Shaping a nanobody against the toxin RelE

The target is the addiction module toxin RelE from Listeriaceae, or possibly one domain of it: MKYDIELTNLAAKQLKKMDGSVKQMLLKGIKRLAERGDTIGKPLGGELAGCRELKFRADGLRLIYTMDNGKIVITILTIAKREDDVVFQMALNELKKEIAAAWSSSR

The starting binder is a nanobody (VHH) of 117 residues: QLQLVESGGGLVQAGGSLRLSCTASGSAFIMGWFRQGPGKEREFVAYIEKESGLAYYADSVKGRFTISRDNAKNTLYLQMNSLKSEDTAVYYCAALTWRRGRLAAVWGKGTRVTVSS

In silico complex, binder last:
């Protein structure tokens, strides 16, 4: 089963800044998400319940994502190094921004 | 394409209770309620996250309204107690789903609630 992968503007900027072997590793991981769904990501809890993470140990990077239940779409919220809990706060802020924008853009 | 259908609206005396339901044709990341009173802008009432079950309320309804959902049935509920005339509005069910890297809202047609004194 294949999943469509979509990136937030933040995640897209973060990926664009990566180069060399780091970027190739991230693209390979994103390809695995598209091919095998969310079975490979670790579920997150708390305010990020419903999100998952992929770890890229060699570079200390985390890819935080969510998926639309009932659709084959995985949305990457952020890709960043895990330093304390900065990447998780970035993911939460991105999620809150999307929620606020979605509520305000409708009729 | 996600569809939302509200029910349970009606006429109720002040101080009374009413329970709204919203059935979705599929699952959504977040579901919630908004309302639009006569001559007013649409305003937030409450929403609930699917996975965490965390609920969020407007200050004007805290302690009187309870949002809940039955994920197996894709159904959202709003229990409204201690109703006031200010609660008179059309109540809209809403859902947020991921689309092209963004959350997008889907709205129901609304159900009317009238609170009489």
């Amino acid at each position: 089963m294949k999943y469509d992968i979509e990136l937030t503007n933040l995640a897209a900027k973060q990926l664009k800044k990566m180069d060399g072997s780091v970027k190739q590793m991230l693209l390979k991981g994103i390809k695995r998400l598209a091919e095998r769904g969310d079975t490979i990501g670790k579920p997150l809890g708390g305010e990020l319940a419903g999100c998952r993470e992929l770890k890229f140990r060699a570079d200390g990077l985390r890819l935080i994502y969510t998926m639309d239940n009932g659709k084959i779409v995985i949305t990457i919220l952020t890709i960043a190094k895990r330093e304390d809990d900065v990447v998780f706060q970035m993911a939460l802020n991105e999620l809150k921004k999307e929620i606020a924008a979605a509520w305000s853009s409708s009729r | 394409q996600l569809q939302l259908v509200e029910s349970g609206g009606g006429l109720v005396q002040a101080g009374g209770s009413l329970r709204l339901s919203c059935t979705a044709s599929g699952s959504a990341f977040i579901m919630g309620w908004f309302r639009q009173g006569p001559g007013k802008e649409r305003e937030f009432v409450a929403y609930i996250e699917k996975e965490s079950g965390l609920a969020y309320y407007a200050d004007s309804v805290k302690g009187r309204f309870t949002i809940s959902r039955d994920n197996a049935k894709n159904t959202l509920y709003l229990q409204m107690n201690s109703l006031k005339s200010e609660d008179t509005a059309v109540y809209y069910c809403a859902a947020l789903t991921w689309r092209r890297g963004r959350l997008a809202a889907v709205w129901g047609k609304g159900t009317r609630v009238t609170v009489s004194s």

All the structures and binding effects described here are computed, and none has been measured. Residues are numbered sequentially along each chain, without an antibody numbering scheme.

The site combines a target helix carrying Leu95, Glu98, Ile99, Ala102 and Trp103, strands carrying Glu6, Thr66, Thr75 and Leu77, and loops around Ala49 and Asn69. The nanobody meets it with its three binding loops, CDR1 to CDR3, and some framework. Each design is built from and compared with the current lead, the best sequence so far.

What does p.Lys50Tyr/p.Glu51Asn do in CDR2? It is predicted to weaken binding, and the starting sequence stays. Binder Lys50 only grazes target Asn69, while Glu51 rests against target Ala49 and Gly50. The mutant cannot be placed reliably, so it is unclear which of the two charged-to-neutral swaps is responsible.

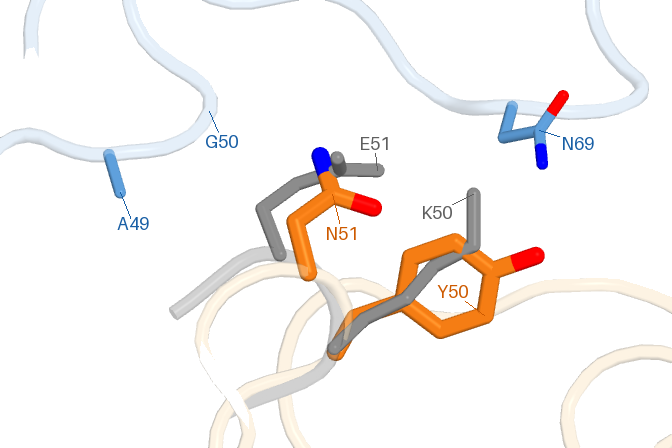
Mutations p.Lys50Tyr/p.Glu51Asn overlaid on the earlier pose, with old side chains gray, new ones orange, and target Ala49, Gly50 and Asn69 blue. Only one of the repeated predictions is pictured each time, with dashes for its possible hydrogen bonds; a bond that most other predictions lack is treated as absent in the text.

How does p.Leu96Ala/p.Arg99Gly fare in CDR3? The modelled interface improves, and this becomes the current lead. Binder Leu96 lay against target Ile99, Ala102 and Trp103. Alanine keeps only the tryptophan contact, and binder Ala105 now reaches that residue too. Position 99 skims target Glu6 and Lys71 as either arginine or glycine. Less bulk may let the loop settle against the helix, though neither mutation can be credited alone.

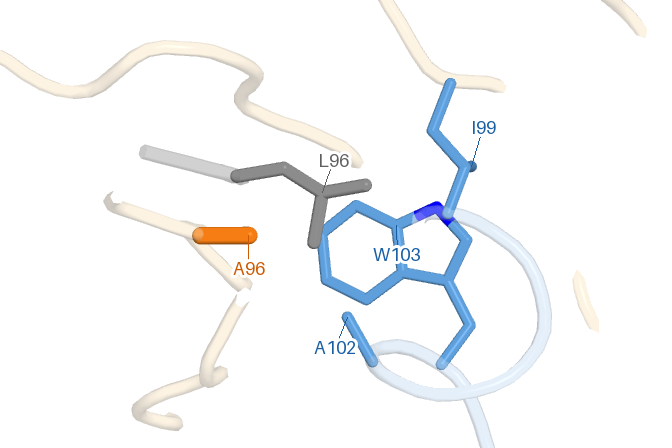
Mutation p.Leu96Ala beside target Ile99, Ala102 and Trp103.

What happens with p.Ser52Ile/p.Arg102Asn? The result is expected to be a much weaker binder and is dropped. In the current lead, Ser52 of CDR2 touches target Ala49, and Arg102 of CDR3 forms a salt bridge with target Glu98. Short, neutral asparagine cannot supply that charge pair, which is a plausible cause, but no dependable pose emerges to check it.

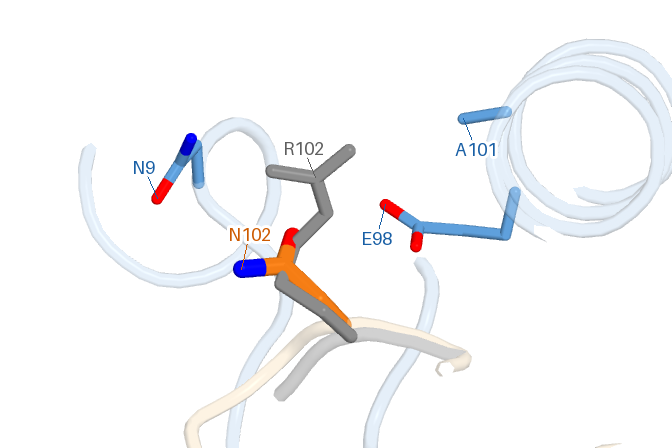
Mutation p.Arg102Asn with target Asn9, Glu98 and Ala101.

And p.Arg102Leu alone? It is computed to be strongly unfavorable and is also dropped. Arginine both lies along target Glu98 and pairs with its charge, whereas leucine offers only a nonpolar surface. The mutant's placement is uncertain, but this single change suggests that arginine's reach and charged tip matter.

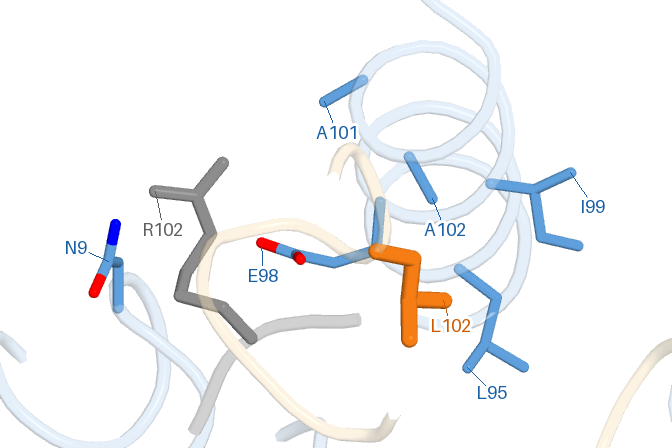
Mutation p.Arg102Leu overlaid on the earlier pose, among target Asn9, Leu95, Glu98, Ile99, Ala101 and Ala102.

Where does p.Gly99Arg/p.Ala104Glu take CDR3? The modelled interface deteriorates sharply, so neither mutation is kept. Both positions are peripheral, with binder Gly99 near target Glu6 and Lys71, and binder Ala104 near target Ala102. Long, charged side chains might crowd the loop or alter its shape, although there is no trustworthy pose to show this.

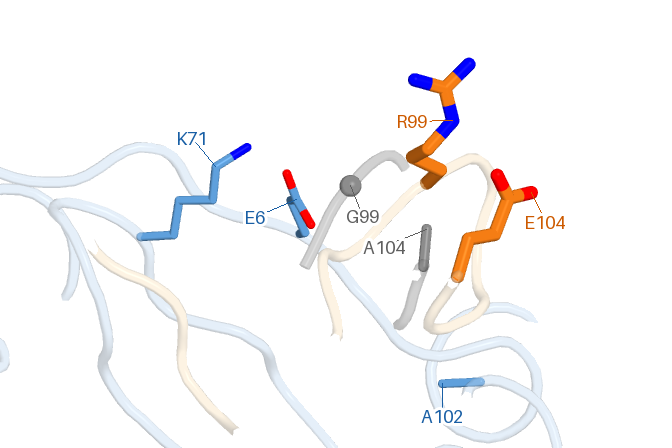
Mutations p.Gly99Arg/p.Ala104Glu overlaid on the earlier pose, near target Glu6, Lys71 and Ala102.

What about p.Ala104Ser? This design is predicted to bind more tightly and becomes the current lead. Serine adds a small hydroxyl group and, like alanine, hardly meets target Ala102. The new contact appears elsewhere, as a hydrogen bond from binder Thr97 to target Lys71, so the benefit may come indirectly through the loop's shape.

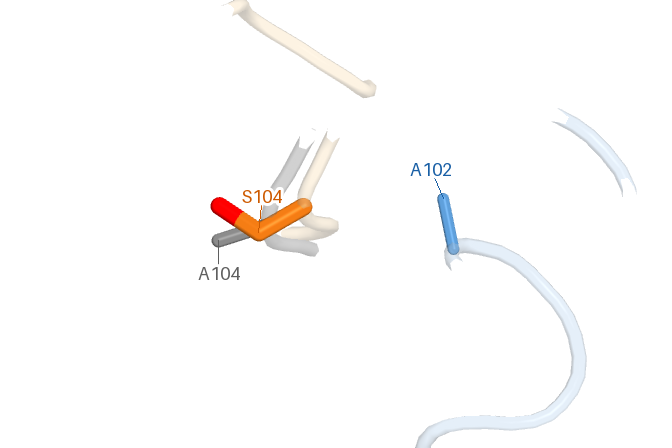
Mutation p.Ala104Ser next to target Ala102.

What is the effect of p.Lys50Tyr/p.Arg100Asn? The pair is predicted to weaken binding greatly and is set aside. Binder Lys50 has only its faint contact with target Asn69 to lose, but Arg100 makes a backbone hydrogen bond with target Glu6. Asparagine could in principle keep such a bond, so a change in loop shape or charge may be involved. The mutant has no reliable pose.

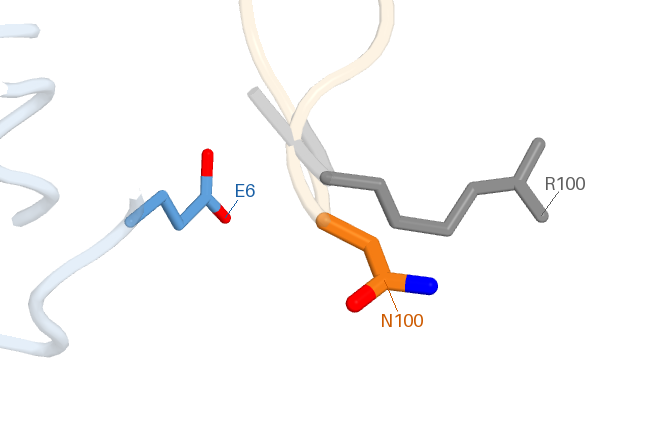
Mutation p.Arg100Asn overlaid on the earlier pose, beside target Glu6.

How does p.Ile30Val/p.Lys50Tyr compare? It is computed to be favorable, and both mutations join the current lead. Binder Tyr50 now lies against target Asn69 and hydrogen bonds to it, as suits a ring with a polar tip meeting an amide. In CDR1, the smaller Val30 keeps target Trp103 but lets go of Ile99. Binder Ala105 gains contact with target Ala102, and binder Trp98 reaches target Thr8 while losing a hydrogen bond to Thr66. Tyr50 also appeared in two rejected designs, which suggests that the accompanying residues matter.

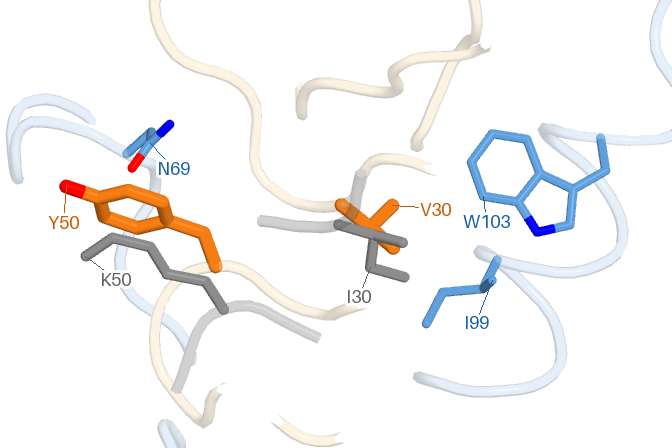
Mutations p.Ile30Val/p.Lys50Tyr with target Asn69, Ile99 and Trp103.

What comes of p.Phe29Met/p.Ser52Thr? This design is predicted to bind far more weakly and is not retained. Phe29 in CDR1 spans target Thr66 and Leu95, linking strand and helix, while binder Ser52 sits against target Ala49. Flexible methionine may replace a flat ring poorly, or threonine's branch may crowd CDR2. Without a credible pose, both remain possible.

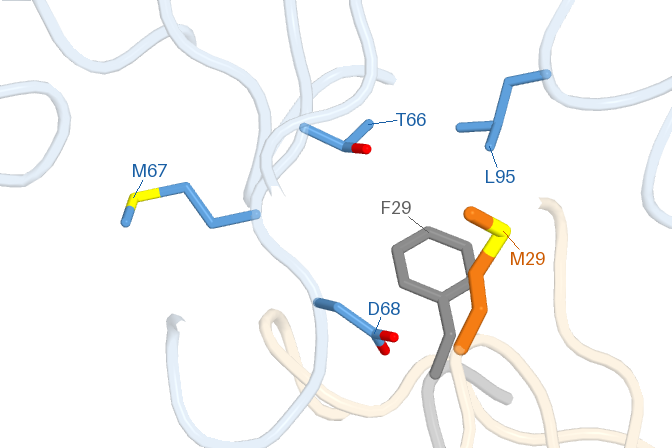
Mutation p.Phe29Met overlaid on the earlier pose, with target Thr66, Met67, Asp68 and Leu95.

How does the nanobody respond to p.Tyr47Pro/p.Trp98Thr? The modelled interface deteriorates severely, and the current lead stands. Binder Tyr47, just ahead of the CDR2 loop, covers target Ile99 and Trp103, and Trp98 in CDR3 spreads over target Thr8, Asp68, Thr75, Leu77 and Glu98. The mutant finds no convincing placement. Losing two aromatic rings probably removes much of the buried surface, and proline may also distort its strand.

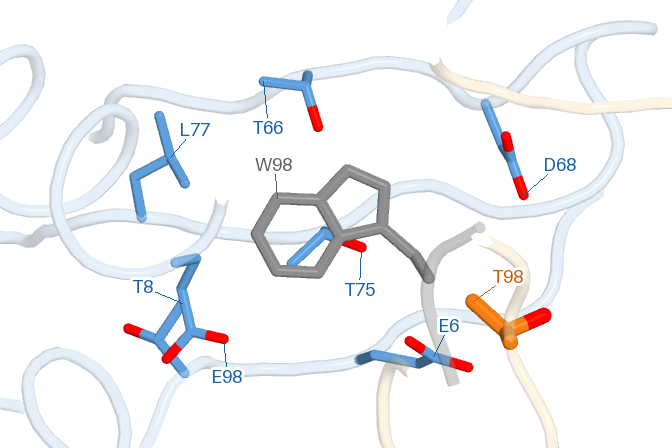
Mutation p.Trp98Thr overlaid on the earlier pose, amid target Glu6, Thr8, Thr66, Asp68, Thr75, Leu77 and Glu98.

What follows from p.Phe29Leu/p.Glu49Trp? The combination is computed to be highly unfavorable and is discarded. Leucine stays hydrophobic but lacks the ring that meets target Thr66 and Leu95. Binder Glu49 sits at the fringe of target Ala49, Leu95 and Ile99, where tryptophan may be too large. The new contacts cannot be established, so either change could be at fault.

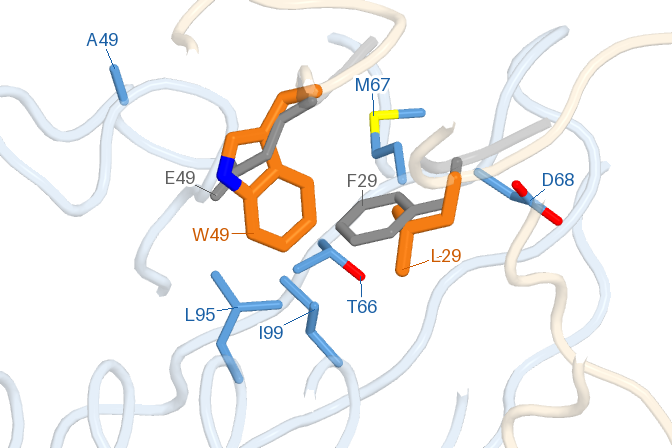
Mutations p.Phe29Leu/p.Glu49Trp overlaid on the earlier pose, with target Ala49, Thr66, Met67, Asp68, Leu95 and Ile99.

What does p.Tyr56Val do, just beyond CDR2? Predicted binding is about the same, and the current lead keeps its tyrosine. That residue only brushes target Glu47, and valine makes no lasting contact. Binder Glu49 gains packing with target Ile99, while binder Arg102 and Ala105 lose theirs with target Glu98 and Ala102, respectively. The ring at position 56 seems to contribute little.

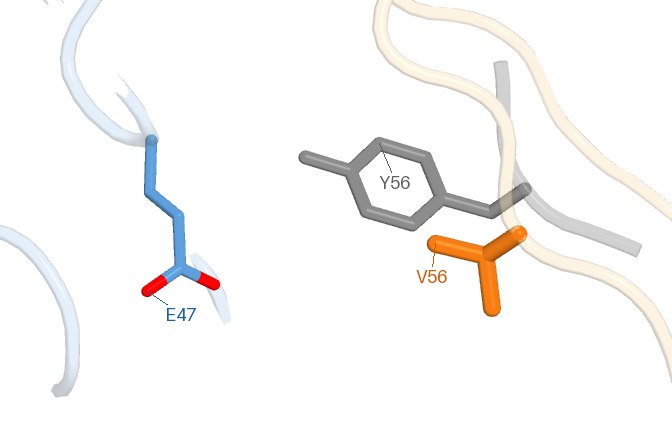
Mutation p.Tyr56Val near target Glu47.

How does p.Leu103Val play out in CDR3? It is predicted to weaken binding substantially, so leucine stays. Binder Leu103 nestles against target Glu98 and Ile99 and makes a backbone hydrogen bond with that glutamate. Valine is shorter and branches closer to the backbone, so it may fail to reach the helix, though its pose is unresolved.

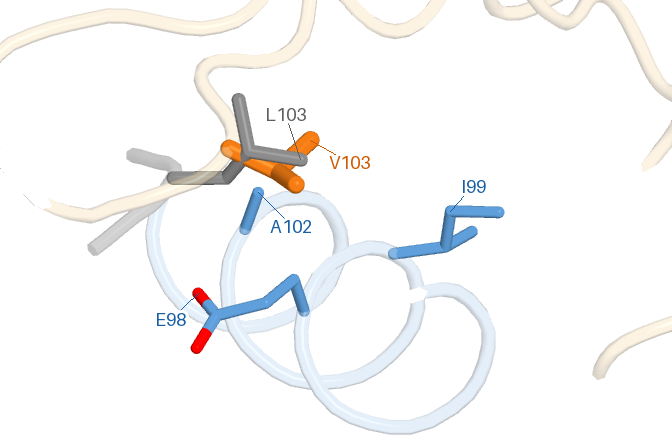
Mutation p.Leu103Val beside target Glu98, Ile99 and Ala102.

And p.Leu54Asn/p.Leu103Lys? This is expected to be a far weaker binder and is not carried forward. Both leucines provide packing, Leu54 of CDR2 against target Glu47 and Leu103 against the helix. Lysine might seem a match for target Glu98, but it would also bring a charge beside nonpolar Ile99. With two changes and no reliable structure, that explanation is tentative.

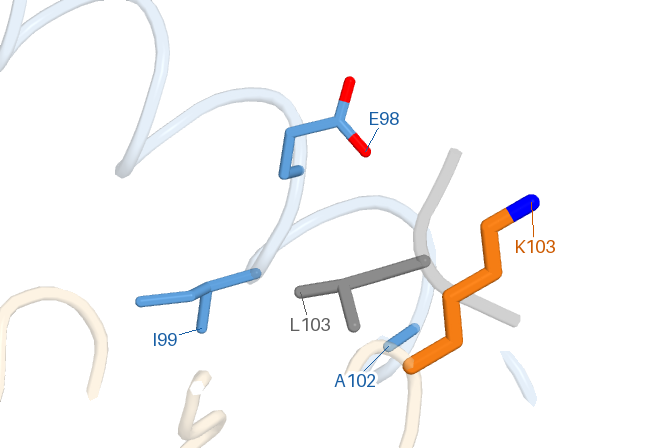
Mutation p.Leu103Lys with target Glu98, Ile99 and Ala102.

What does the added methyl group of p.Gly101Ala do? The modelled interface deteriorates greatly, and glycine is retained. Binder Gly101 and Arg100 each made a backbone hydrogen bond with target Glu6, and both bonds disappear. Alanine merely skims target Glu6, Leu7, Thr8 and Glu98, and new packing between binder Trp98 and target Thr66 does not compensate. Glycine probably permits a backbone shape or close approach that alanine cannot.

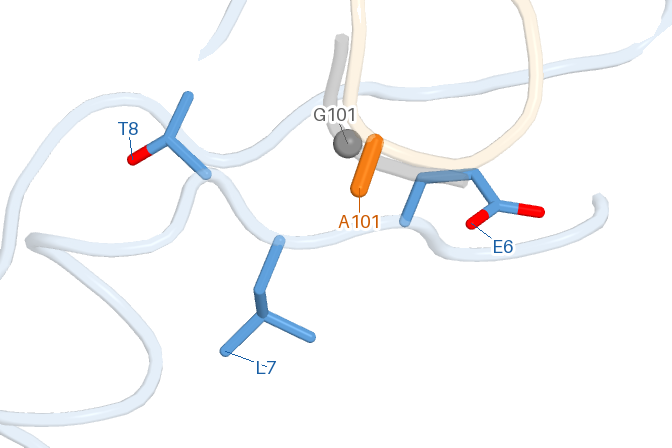
Mutation p.Gly101Ala alongside target Glu6, Leu7 and Thr8.

How does p.Tyr50Arg/p.Gly99Arg turn out? The design is predicted to bind much more weakly, leaving the current lead in place. Binder Arg50 loses the tyrosine's hydrogen bond and packing with target Asn69, while Arg99 engages target Glu6 no more than glycine did. The added positive charges appear to find no useful partner.

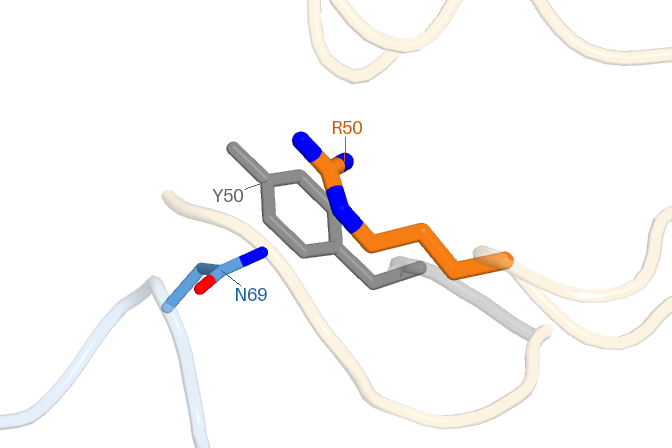
Mutation p.Tyr50Arg next to target Asn69.

What if p.Tyr50Lys/p.Gly99Arg restores two starting residues? The reversal is computed to be unfavorable and is not adopted. The hold on target Asn69 again fades to a graze, binder Arg99 remains marginal to target Glu6, and binder Phe29 loses target Thr66. This design differs from the previous one only at position 50 and suffers less, suggesting that lysine is better tolerated there than arginine, though the contacts do not say why.

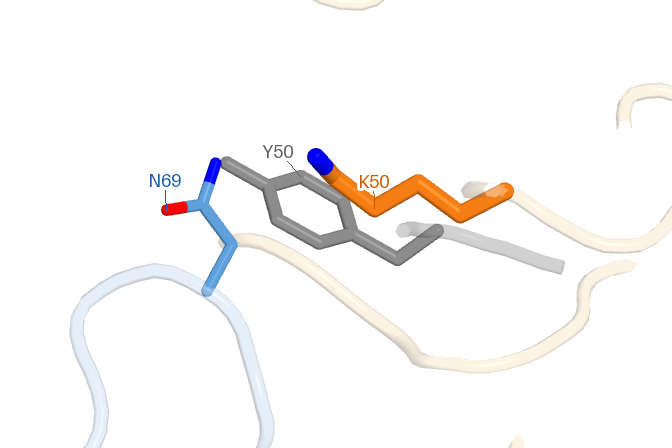
Mutation p.Tyr50Lys beside target Asn69.

What results from p.Arg102Lys/p.Ser104Ile? It is predicted to weaken binding by a wide margin, and the current lead is unchanged. Lysine keeps the charge but lacks the broad, flat group that arginine presents to target Glu98. Isoleucine adds bulk where serine scarcely met target Ala102. No dependable pose is found, and the two effects cannot be separated.

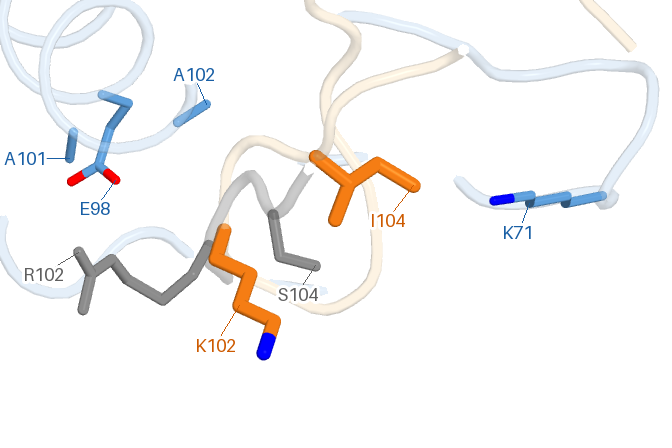
Mutations p.Arg102Lys/p.Ser104Ile with target Lys71, Glu98, Ala101 and Ala102.

The best design overall carries p.Ile30Val/p.Lys50Tyr/p.Leu96Ala/p.Arg99Gly/p.Ala104Ser. It is expected to be a much stronger binder than the starting nanobody, although its interface is modelled with only moderate confidence.

Its sequence is: QLQLVESGGGLVQAGGSLRLSCTASGSAFVMGWFRQGPGKEREFVAYIEYESGLAYYADSVKGRFTISRDNAKNTLYLQMNSLKSEDTAVYYCAAATWGRGRLSAVWGKGTRVTVSS

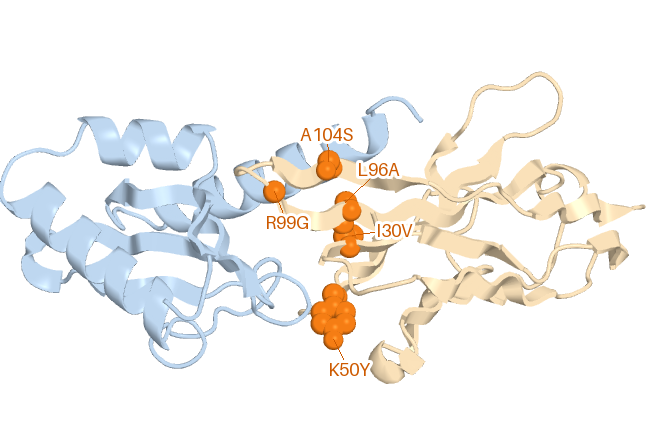
The whole final complex, with the target pale blue, the binder pale orange, and side chains that differ from the start as orange spheres.

For this target, the predictions favor a hydrophobic surface around the helix. Binder Val30, Phe34, Tyr47, Ala94, Ala96, Ala105 and Trp107 surround target Trp103 with a mix of rings and small side chains. Target Glu98 is best served by arginine at binder position 102 for a salt bridge, and by leucine at 103, which also covers target Ile99. Toward the target's strands, the favored binder residues are aromatic Phe29 and Trp98, with Gly101 supporting the backbone hydrogen bonds to target Glu6. Tyrosine at binder position 50 suits target Asn69, at least in a design that also has Val30.

The predictions also lean toward small residues at binder positions 96, 99 and 104, though only Ser104 shows its benefit in isolation. The clearest things to avoid are adding a side chain at Gly101, making Arg102 nonpolar and shortening Leu103, each of which is alone computed to be very costly. Paired mutations add a less certain warning against removing the aromatic rings at binder positions 29, 47 and 98.